# A nanobody against the putative kinase RsbT

The target was RsbT, a putative serine/threonine-protein kinase from Brochothrix. The site lay across its β-strands and adjoining loops, where hydrophobic side chains sat among polar and charged ones.

Target sequence: MHIKSKFEINSEWDIIEVRQEVRKVCKKIGFDYVTQAYIINFTSGICQNMYTVAQSGVFSIEGIIEEKRMGIKIIAVDQGPGIENMADFLSENIAVNQTDGIRLEMLSVRRWFDEFEIASTELGVDGVEVTVTKWLIKG

Starting nanobody: QLQLVESGGGLVQAGGSMRLSCAASRNFAFFIVGWHRQAPGKQRELVAKILAHSTNYADSVKGRFTISRDNTKNTVYLQMNSLKVEDTAVYYCAAQDPFDKETYWGQGTQVTVSS

Predicted complex (target, then binder):
Amino acid sequence: MHIKSKFEINSEWDIIEVRQEVRKVCKKIGFDYVTQAYIINFTSGICQNMYTVAQSGVFSIEGIIEEKRMGIKIIAVDQGPGIENMADFLSENIAVNQTDGIRLEMLSVRRWFDEFEIASTELGVDGVEVTVTKWLIKG
Amino acid sequence: QLQLVESGGGLVQAGGSMRLSCAASRNFAFFIVGWHRQAPGKQRELVAKILAHSTNYADSVKGRFTISRDNTKNTVYLQMNSLKVEDTAVYYCAAQDPFDKETYWGQGTQVTVSS
């Protein structure tokens, strides 16, 4: 069974609805409160980057409930400036979220998610796509 | 399946204006929607694209062309002002679902700019 929700992200106010849906999906999968908070803070940081850097973007969360695996998949896409050096970006201690006294850094986020993929283009050619997966049960 | 139908093309004198429409067979609000063009003997090139409210343009059309969308009509527009002979091409609408990566193309509409 898969639960999939999609959102336009145009302002900080859109994040409120997204956070509620992410919490709902995480609860249905069965993640503990600490894991839920981590995913919600990641979501807030990614969505904030969309409207502050790229003007707008789209976000989806999918709850995956299958016989031998349960988890979530998040995809975030915008048309903002590309990343000039992807290897340096992924190796640097760049904050994903720095709000509410919580700092999530890109290196830590990469290690924490079970699957992490980011695609981007050179500066001046648009588009950043982030795909992450977190499993509760991985088979 | 998503079907795209372009309209609004035709003949226009240099310096004139023209508006192209791309109507979709169903809701495509979350799609990346773009206009591409292909002049005779040239490769197809991106002209403009829109995702949600974010827009991007080729340098050759910046300040002259405006892409917009009306989600209530499932339609994306390209307003072309200050047209040049060099803008003569077949213009194609393309839409891509950013979550599934599948791309859909229209059949194209001819724009001819005469001097």

Numbering is sequential along each chain and follows no antibody scheme. All structures, gains, losses and ties were computed rather than measured.

## Lys49 to Thr and Gln96 to Arg

In the nanobody's CDR2, Lys49 rested against target Gln79, while Gln96 in CDR3 had no steady partner. The double mutant's affinity was estimated to be higher than the starting design's, and it became the incumbent, the base for the next step. Thr49 hydrogen-bonded to target Gln79, and Arg96 formed a salt bridge with target Glu129. Either polar pairing could have supplied the gain.

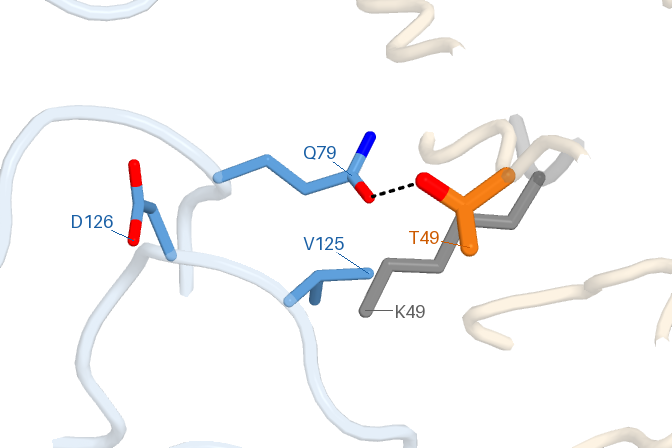
Lys49 to Thr, with the old side chain gray, the new one orange, and target Gln79, Val125 and Asp126 blue. The close-ups each come from a single predicted structure, whose polar contacts are dashed; the text follows the consensus of the predictions, so the two can differ.

## Ala52 to Asp

Ala52 in CDR2 lay against target Glu8. According to the prediction, the Asp variant bound worse than the incumbent. Asp52 touched target Ser56 and hydrogen-bonded to target Asn10, but placed its carboxylate near that of Glu8. Repulsion probably outweighed the added contacts.

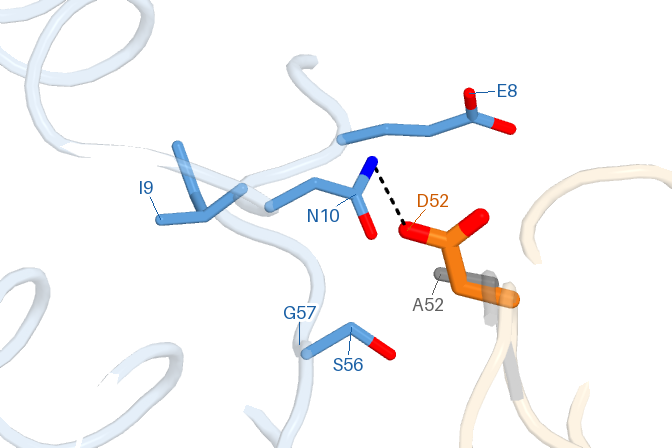
Ala52 to Asp, with target Glu8, Asn10 and Ser56.

## His53 to Gly and Ser54 to Gly

In CDR2, His53 hydrogen-bonded to target Asn10 and Ser56, and Ser54 to target Ala54, Ser56 and Gln79. The double glycine variant was modelled as about an equally effective binder, and was not kept. Its backbone bonded to target Asn10, Ser56 and Gln79, suggesting that this turn bound largely through its main chain.

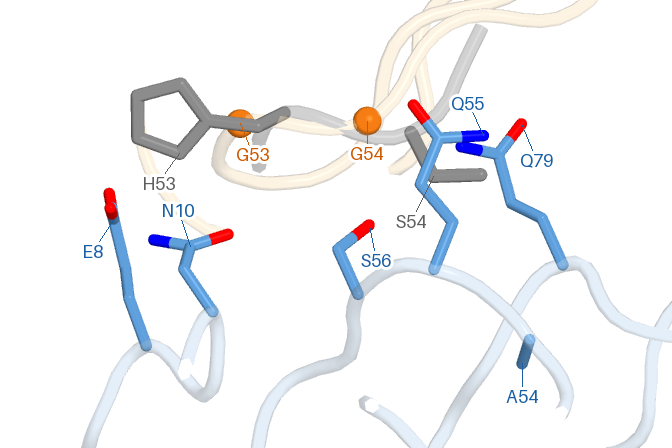
His53 to Gly and Ser54 to Gly, with target Asn10, Ala54, Ser56 and Gln79.

## Asp100 to Glu

Asp100 in CDR3 formed a salt bridge with target Lys4. Taken on its own, the mutation appeared to favor predicted binding, and it joined the incumbent. Glu100 kept the bridge, while binder His36 and Arg96 gained contacts with target Leu123. The longer side chain may have let the loop settle without giving up the charge pair.

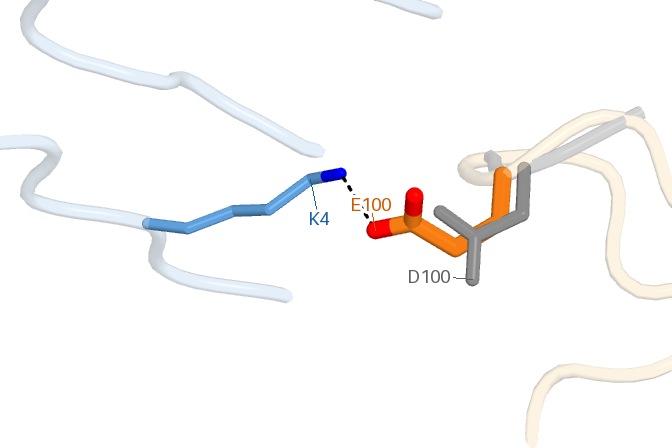
Asp100 to Glu, with target Lys4.

## Phe30 to Asn and Asn56 to Ser

Phe30 in CDR1 covered target Lys6, Phe7, Glu8 and Val58, whereas Asn56 in CDR2 only grazed target Gln79. The variant's affinity was estimated to be far lower than the incumbent's. It could not be placed reliably on the target, so its contacts were unknown. Loss of the aromatic ring was the likelier cause, though this step did not isolate it.

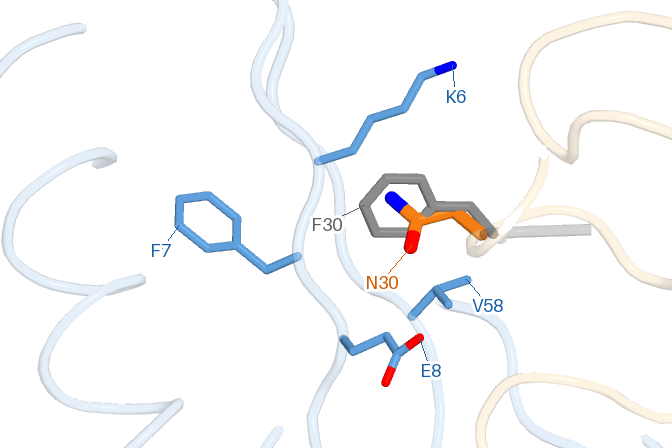
Phe30 to Asn, with target Lys6, Phe7, Glu8 and Val58.

## Ala52 to Asn and Thr55 to Gln

Ala52 still leaned on target Glu8, and nearby Thr55 brushed target Gln79. According to the prediction, the variant bound much like the incumbent, which stayed. Gln55 remained peripheral. Asn52 touched target Glu8 and Ser56 and hydrogen-bonded to target Asn10 and the Gly57 backbone, while binder His53 lost its bond to Asn10. Tolerance of the neutral amide suggested that charge had been aspartate's problem.

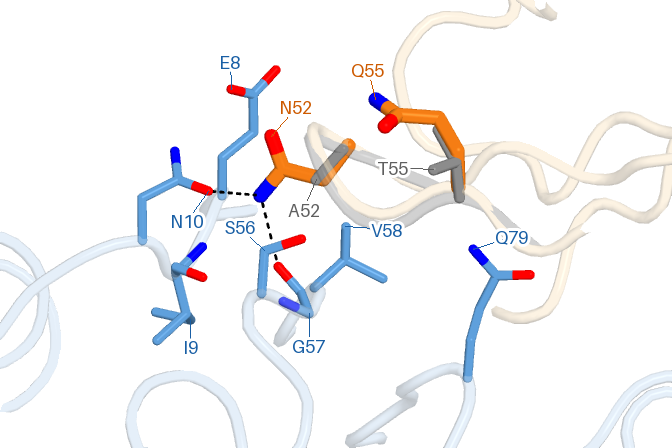
Ala52 to Asn and Thr55 to Gln, with target Glu8, Asn10, Gly57 and Gln79.

## Phe30 to Tyr and Phe99 to Leu

Phe30 lay over target Lys6, Phe7, Glu8 and Val58, and Phe99 in CDR3 over target Lys6, Val58, Phe59, Ser60 and Ile75. As a variant of the incumbent, this was a weaker predicted binder. Tyr30 kept the same partners, but Leu99 lost target Val58 and Phe59 while reaching Lys4. Leucine probably covered the strands less well, although the tyrosine hydroxyl may also have carried a cost.

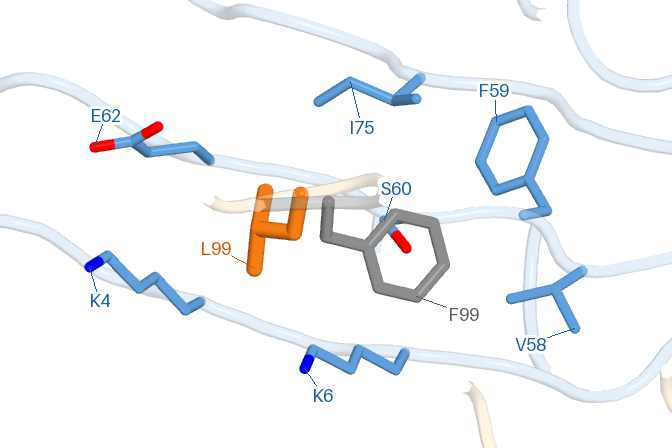
Phe99 to Leu, with target Lys4, Lys6, Val58, Phe59, Ser60 and Ile75.

## Ala29 to Arg and Ala52 to Gly

Ala29 in CDR1 scarcely reached target Glu8, against which Ala52 rested. Taken together, the mutations appeared to favor computed binding, and both entered the incumbent. Arg29 and Gly52 only skimmed Glu8. Elsewhere, binder Pro98 gained contact with target Glu129, and binder His53 lost its hydrogen bond to target Asn10. These contacts did not readily explain the gain; longer-range attraction to Glu8 or a more relaxed CDR2 turn were possibilities.

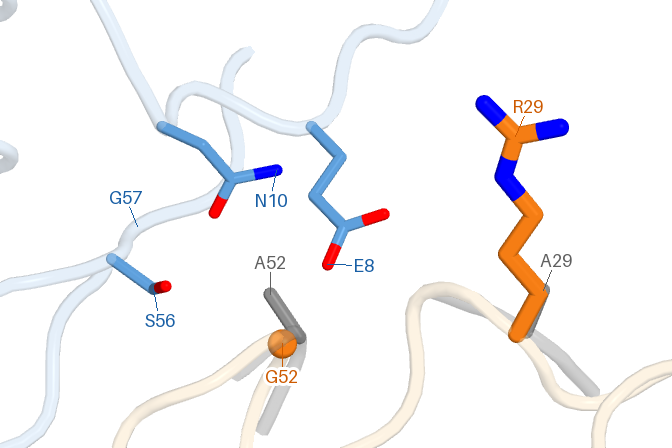
Ala29 to Arg and Ala52 to Gly, with target Glu8, Asn10 and Ser56.

## Ser54 to Pro and Arg96 to His

Ser54 hydrogen-bonded to target Ala54 and Gln79. Arg96 lay against target Leu123 and formed salt bridges with target Glu122 and Glu129. The variant's affinity was estimated to be far below the incumbent's. Pro54 made no lasting contact, and binder Thr49 lost its bond to Gln79. His96 kept the packing but offered only a hydrogen bond to Glu129. Proline's lack of donors and histidine's weak basicity probably both mattered.

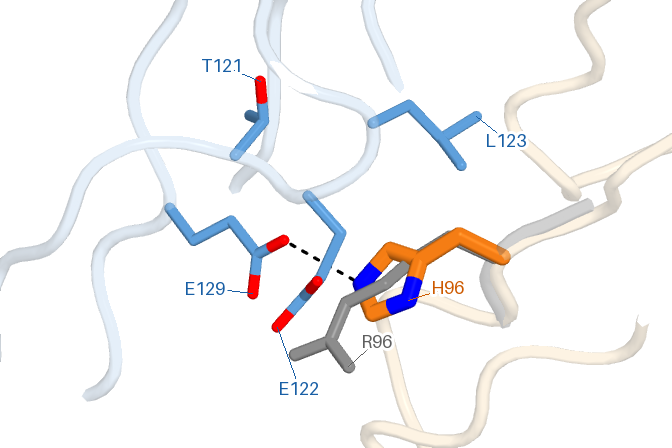
Arg96 to His, with target Glu122, Leu123 and Glu129.

## Asn56 to Pro and Thr103 to Val

Asn56 lightly touched target Gln79, and Thr103 in CDR3 hydrogen-bonded to target Glu122. According to the prediction, the variant bound worse than the incumbent. Pro56 settled against Gln79, while Val103, lacking a hydroxyl, lost the bond. Binder Ile32 and Leu51 also lost some packing, so either the missing bond or a shifted fit could have been responsible.

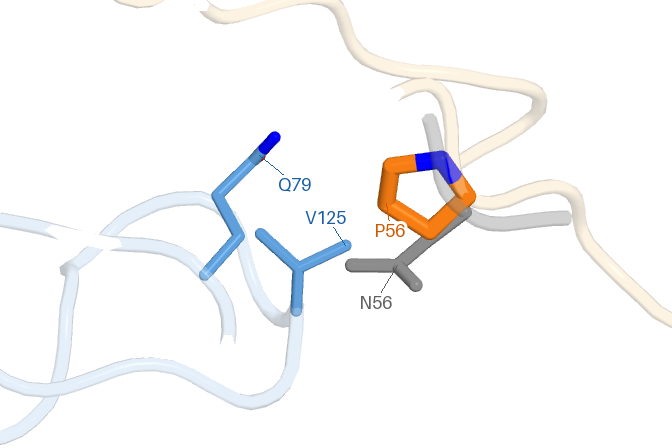
Asn56 to Pro, with target Gln79 and Val125.

## Phe30 to Ile and Pro98 to Tyr

Phe30 occupied its patch around target Phe7, and Pro98 in CDR3 sat against target Val77 and Glu129. This variant was modelled as a much weaker binder than the incumbent. Ile30 no longer reached target Glu8. Tyr98 bonded to the backbone of target Glu122 and Leu123, but binder Arg96 lost its bridge to Glu129. The bulky tyrosine may have disturbed that pairing, compounding the loss of the Phe30 ring.

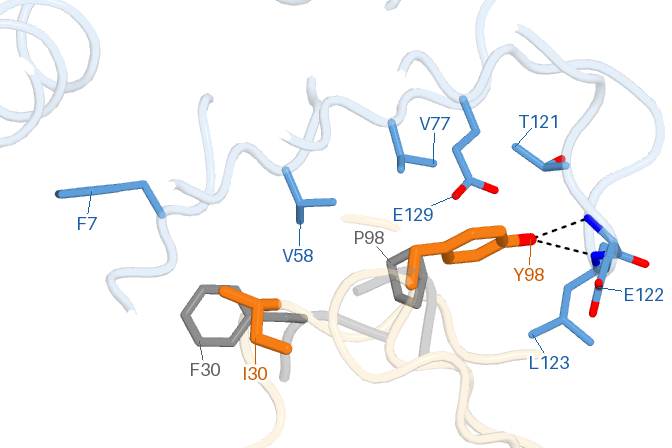
Phe30 to Ile and Pro98 to Tyr, with target Phe7, Val77, Glu122, Leu123 and Glu129.

## Arg96 to Lys

Arg96 spanned target Glu122 and Glu129. Taken on its own, the mutation appeared to disfavor predicted binding. Lys96 bridged only to Glu122, binder Pro98 lost contact with Glu129, and binder Lys101 lost its hydrogen bond to target Thr131. Since charge was conserved, arginine's reach and broad guanidinium group probably made the difference.

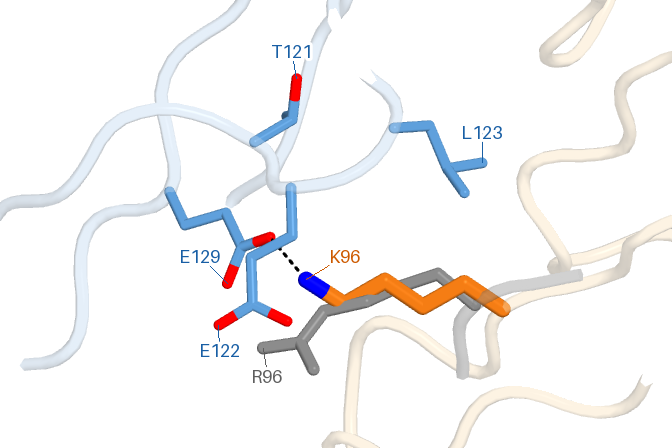
Arg96 to Lys, with target Glu122, Leu123 and Glu129.

## Arg96 to Lys and Glu100 to His

In the incumbent, Arg96 paired with target Glu122 and Glu129, and Glu100 with target Lys4. The double mutant's affinity was estimated to be far lower. Lys96 again missed Glu129, and His100 merely brushed target Lys4 and Lys6. The drop exceeded that of the preceding step, implicating the lost salt bridge to Lys4.

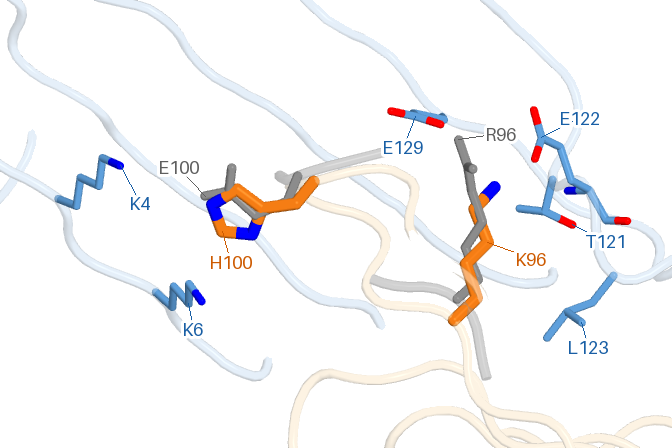
Arg96 to Lys and Glu100 to His, with target Lys4, Lys6, Glu122 and Glu129.

## Ser54 to Thr and Arg96 to Tyr

Ser54 bonded to target Ala54 and Gln79, while Arg96 held target Glu122 and Glu129. According to the prediction, the variant bound worse than the incumbent. Thr54 bonded to the backbone of target Ala54 and Ser56 but only rested against Gln79. Tyr96 preserved the packing and hydrogen-bonded to Glu129. A neutral phenol cannot form salt bridges, which plausibly contributed to the loss.

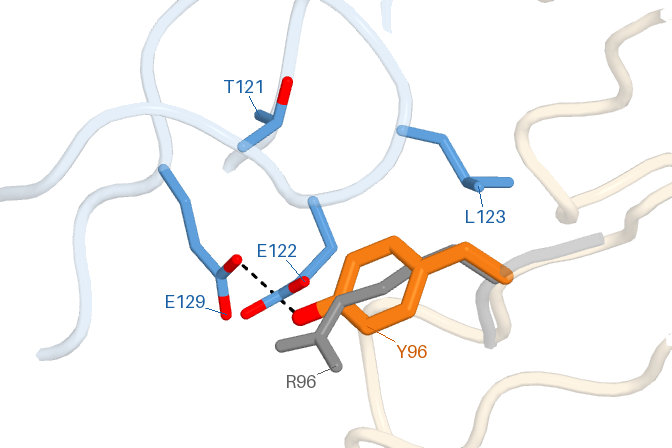
Arg96 to Tyr, with target Glu122, Leu123 and Glu129.

## Gly52 to Ile and Asn56 to Gly

Binder Gly52 made only glancing contact with target Glu8 and Ser56, as binder Asn56 did with target Gln79. The variant was predicted to be a much weaker binder than the incumbent. Ile52 pressed against target Glu8, Ser56 and Val58, while binder Gly56 had no steady partner. Binder Leu51 and His53 lost their packing against target Val58 and Asn10, respectively, and the Ser54 side chain lost its bond to Gln79. The branched isoleucine may have displaced its neighbors, although glycine could also have loosened the loop.

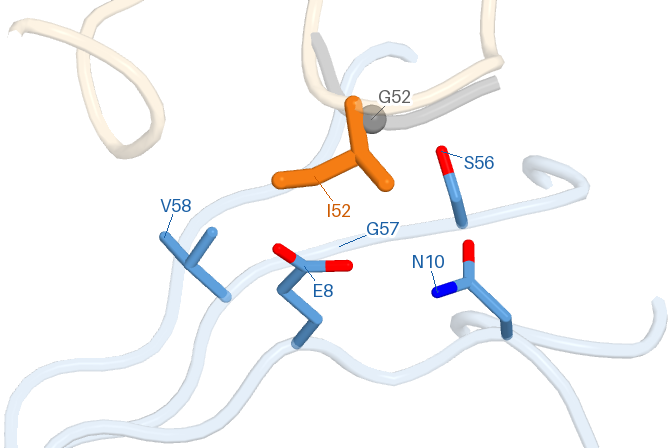
Gly52 to Ile, with target Glu8, Asn10, Ser56 and Val58.

## Recognition of the RsbT surface

The best design of the series carried Ala29 to Arg, Lys49 to Thr, Ala52 to Gly, Gln96 to Arg and Asp100 to Glu. It was predicted to bind far better than the start, through a confidently modelled interface.

Final nanobody: QLQLVESGGGLVQAGGSMRLSCAASRNFRFFIVGWHRQAPGKQRELVATILGHSTNYADSVKGRFTISRDNTKNTVYLQMNSLKVEDTAVYYCAARDPFEKETYWGQGTQVTVSS

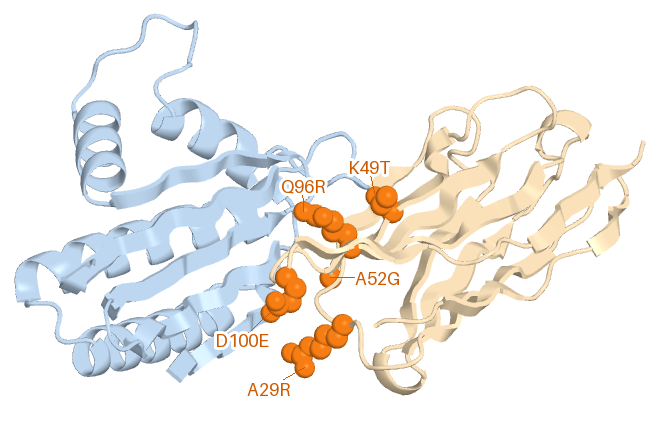
The whole final complex, with the target pale blue, the binder pale orange, and side chains that differ from the start as orange spheres.

The predictions favored a binder that covered the strands around target Val58, Ile75 and Val77 with phenylalanines at 30 and 99, supported by Leu51 and a compact Pro98. Around that center they favored long, complementary charges: arginine at 96 for target Glu122 and Glu129, and glutamate at 100 for target Lys4. Single mutations supported these charge preferences, whereas the case for the rings rested on paired ones. In CDR2, the preferred design had small hydrogen-bonding residues at 49 and 54 facing target Gln79, and glycine at 52.

The predictions disfavored an acid at binder position 52 and even the conservative lysine at 96. Paired mutations also argued against branched bulk at 52, proline at 54, a large ring at 98, and removal of the aromatic rings at 30 and 99, the charge at 100 or the hydroxyl at 103.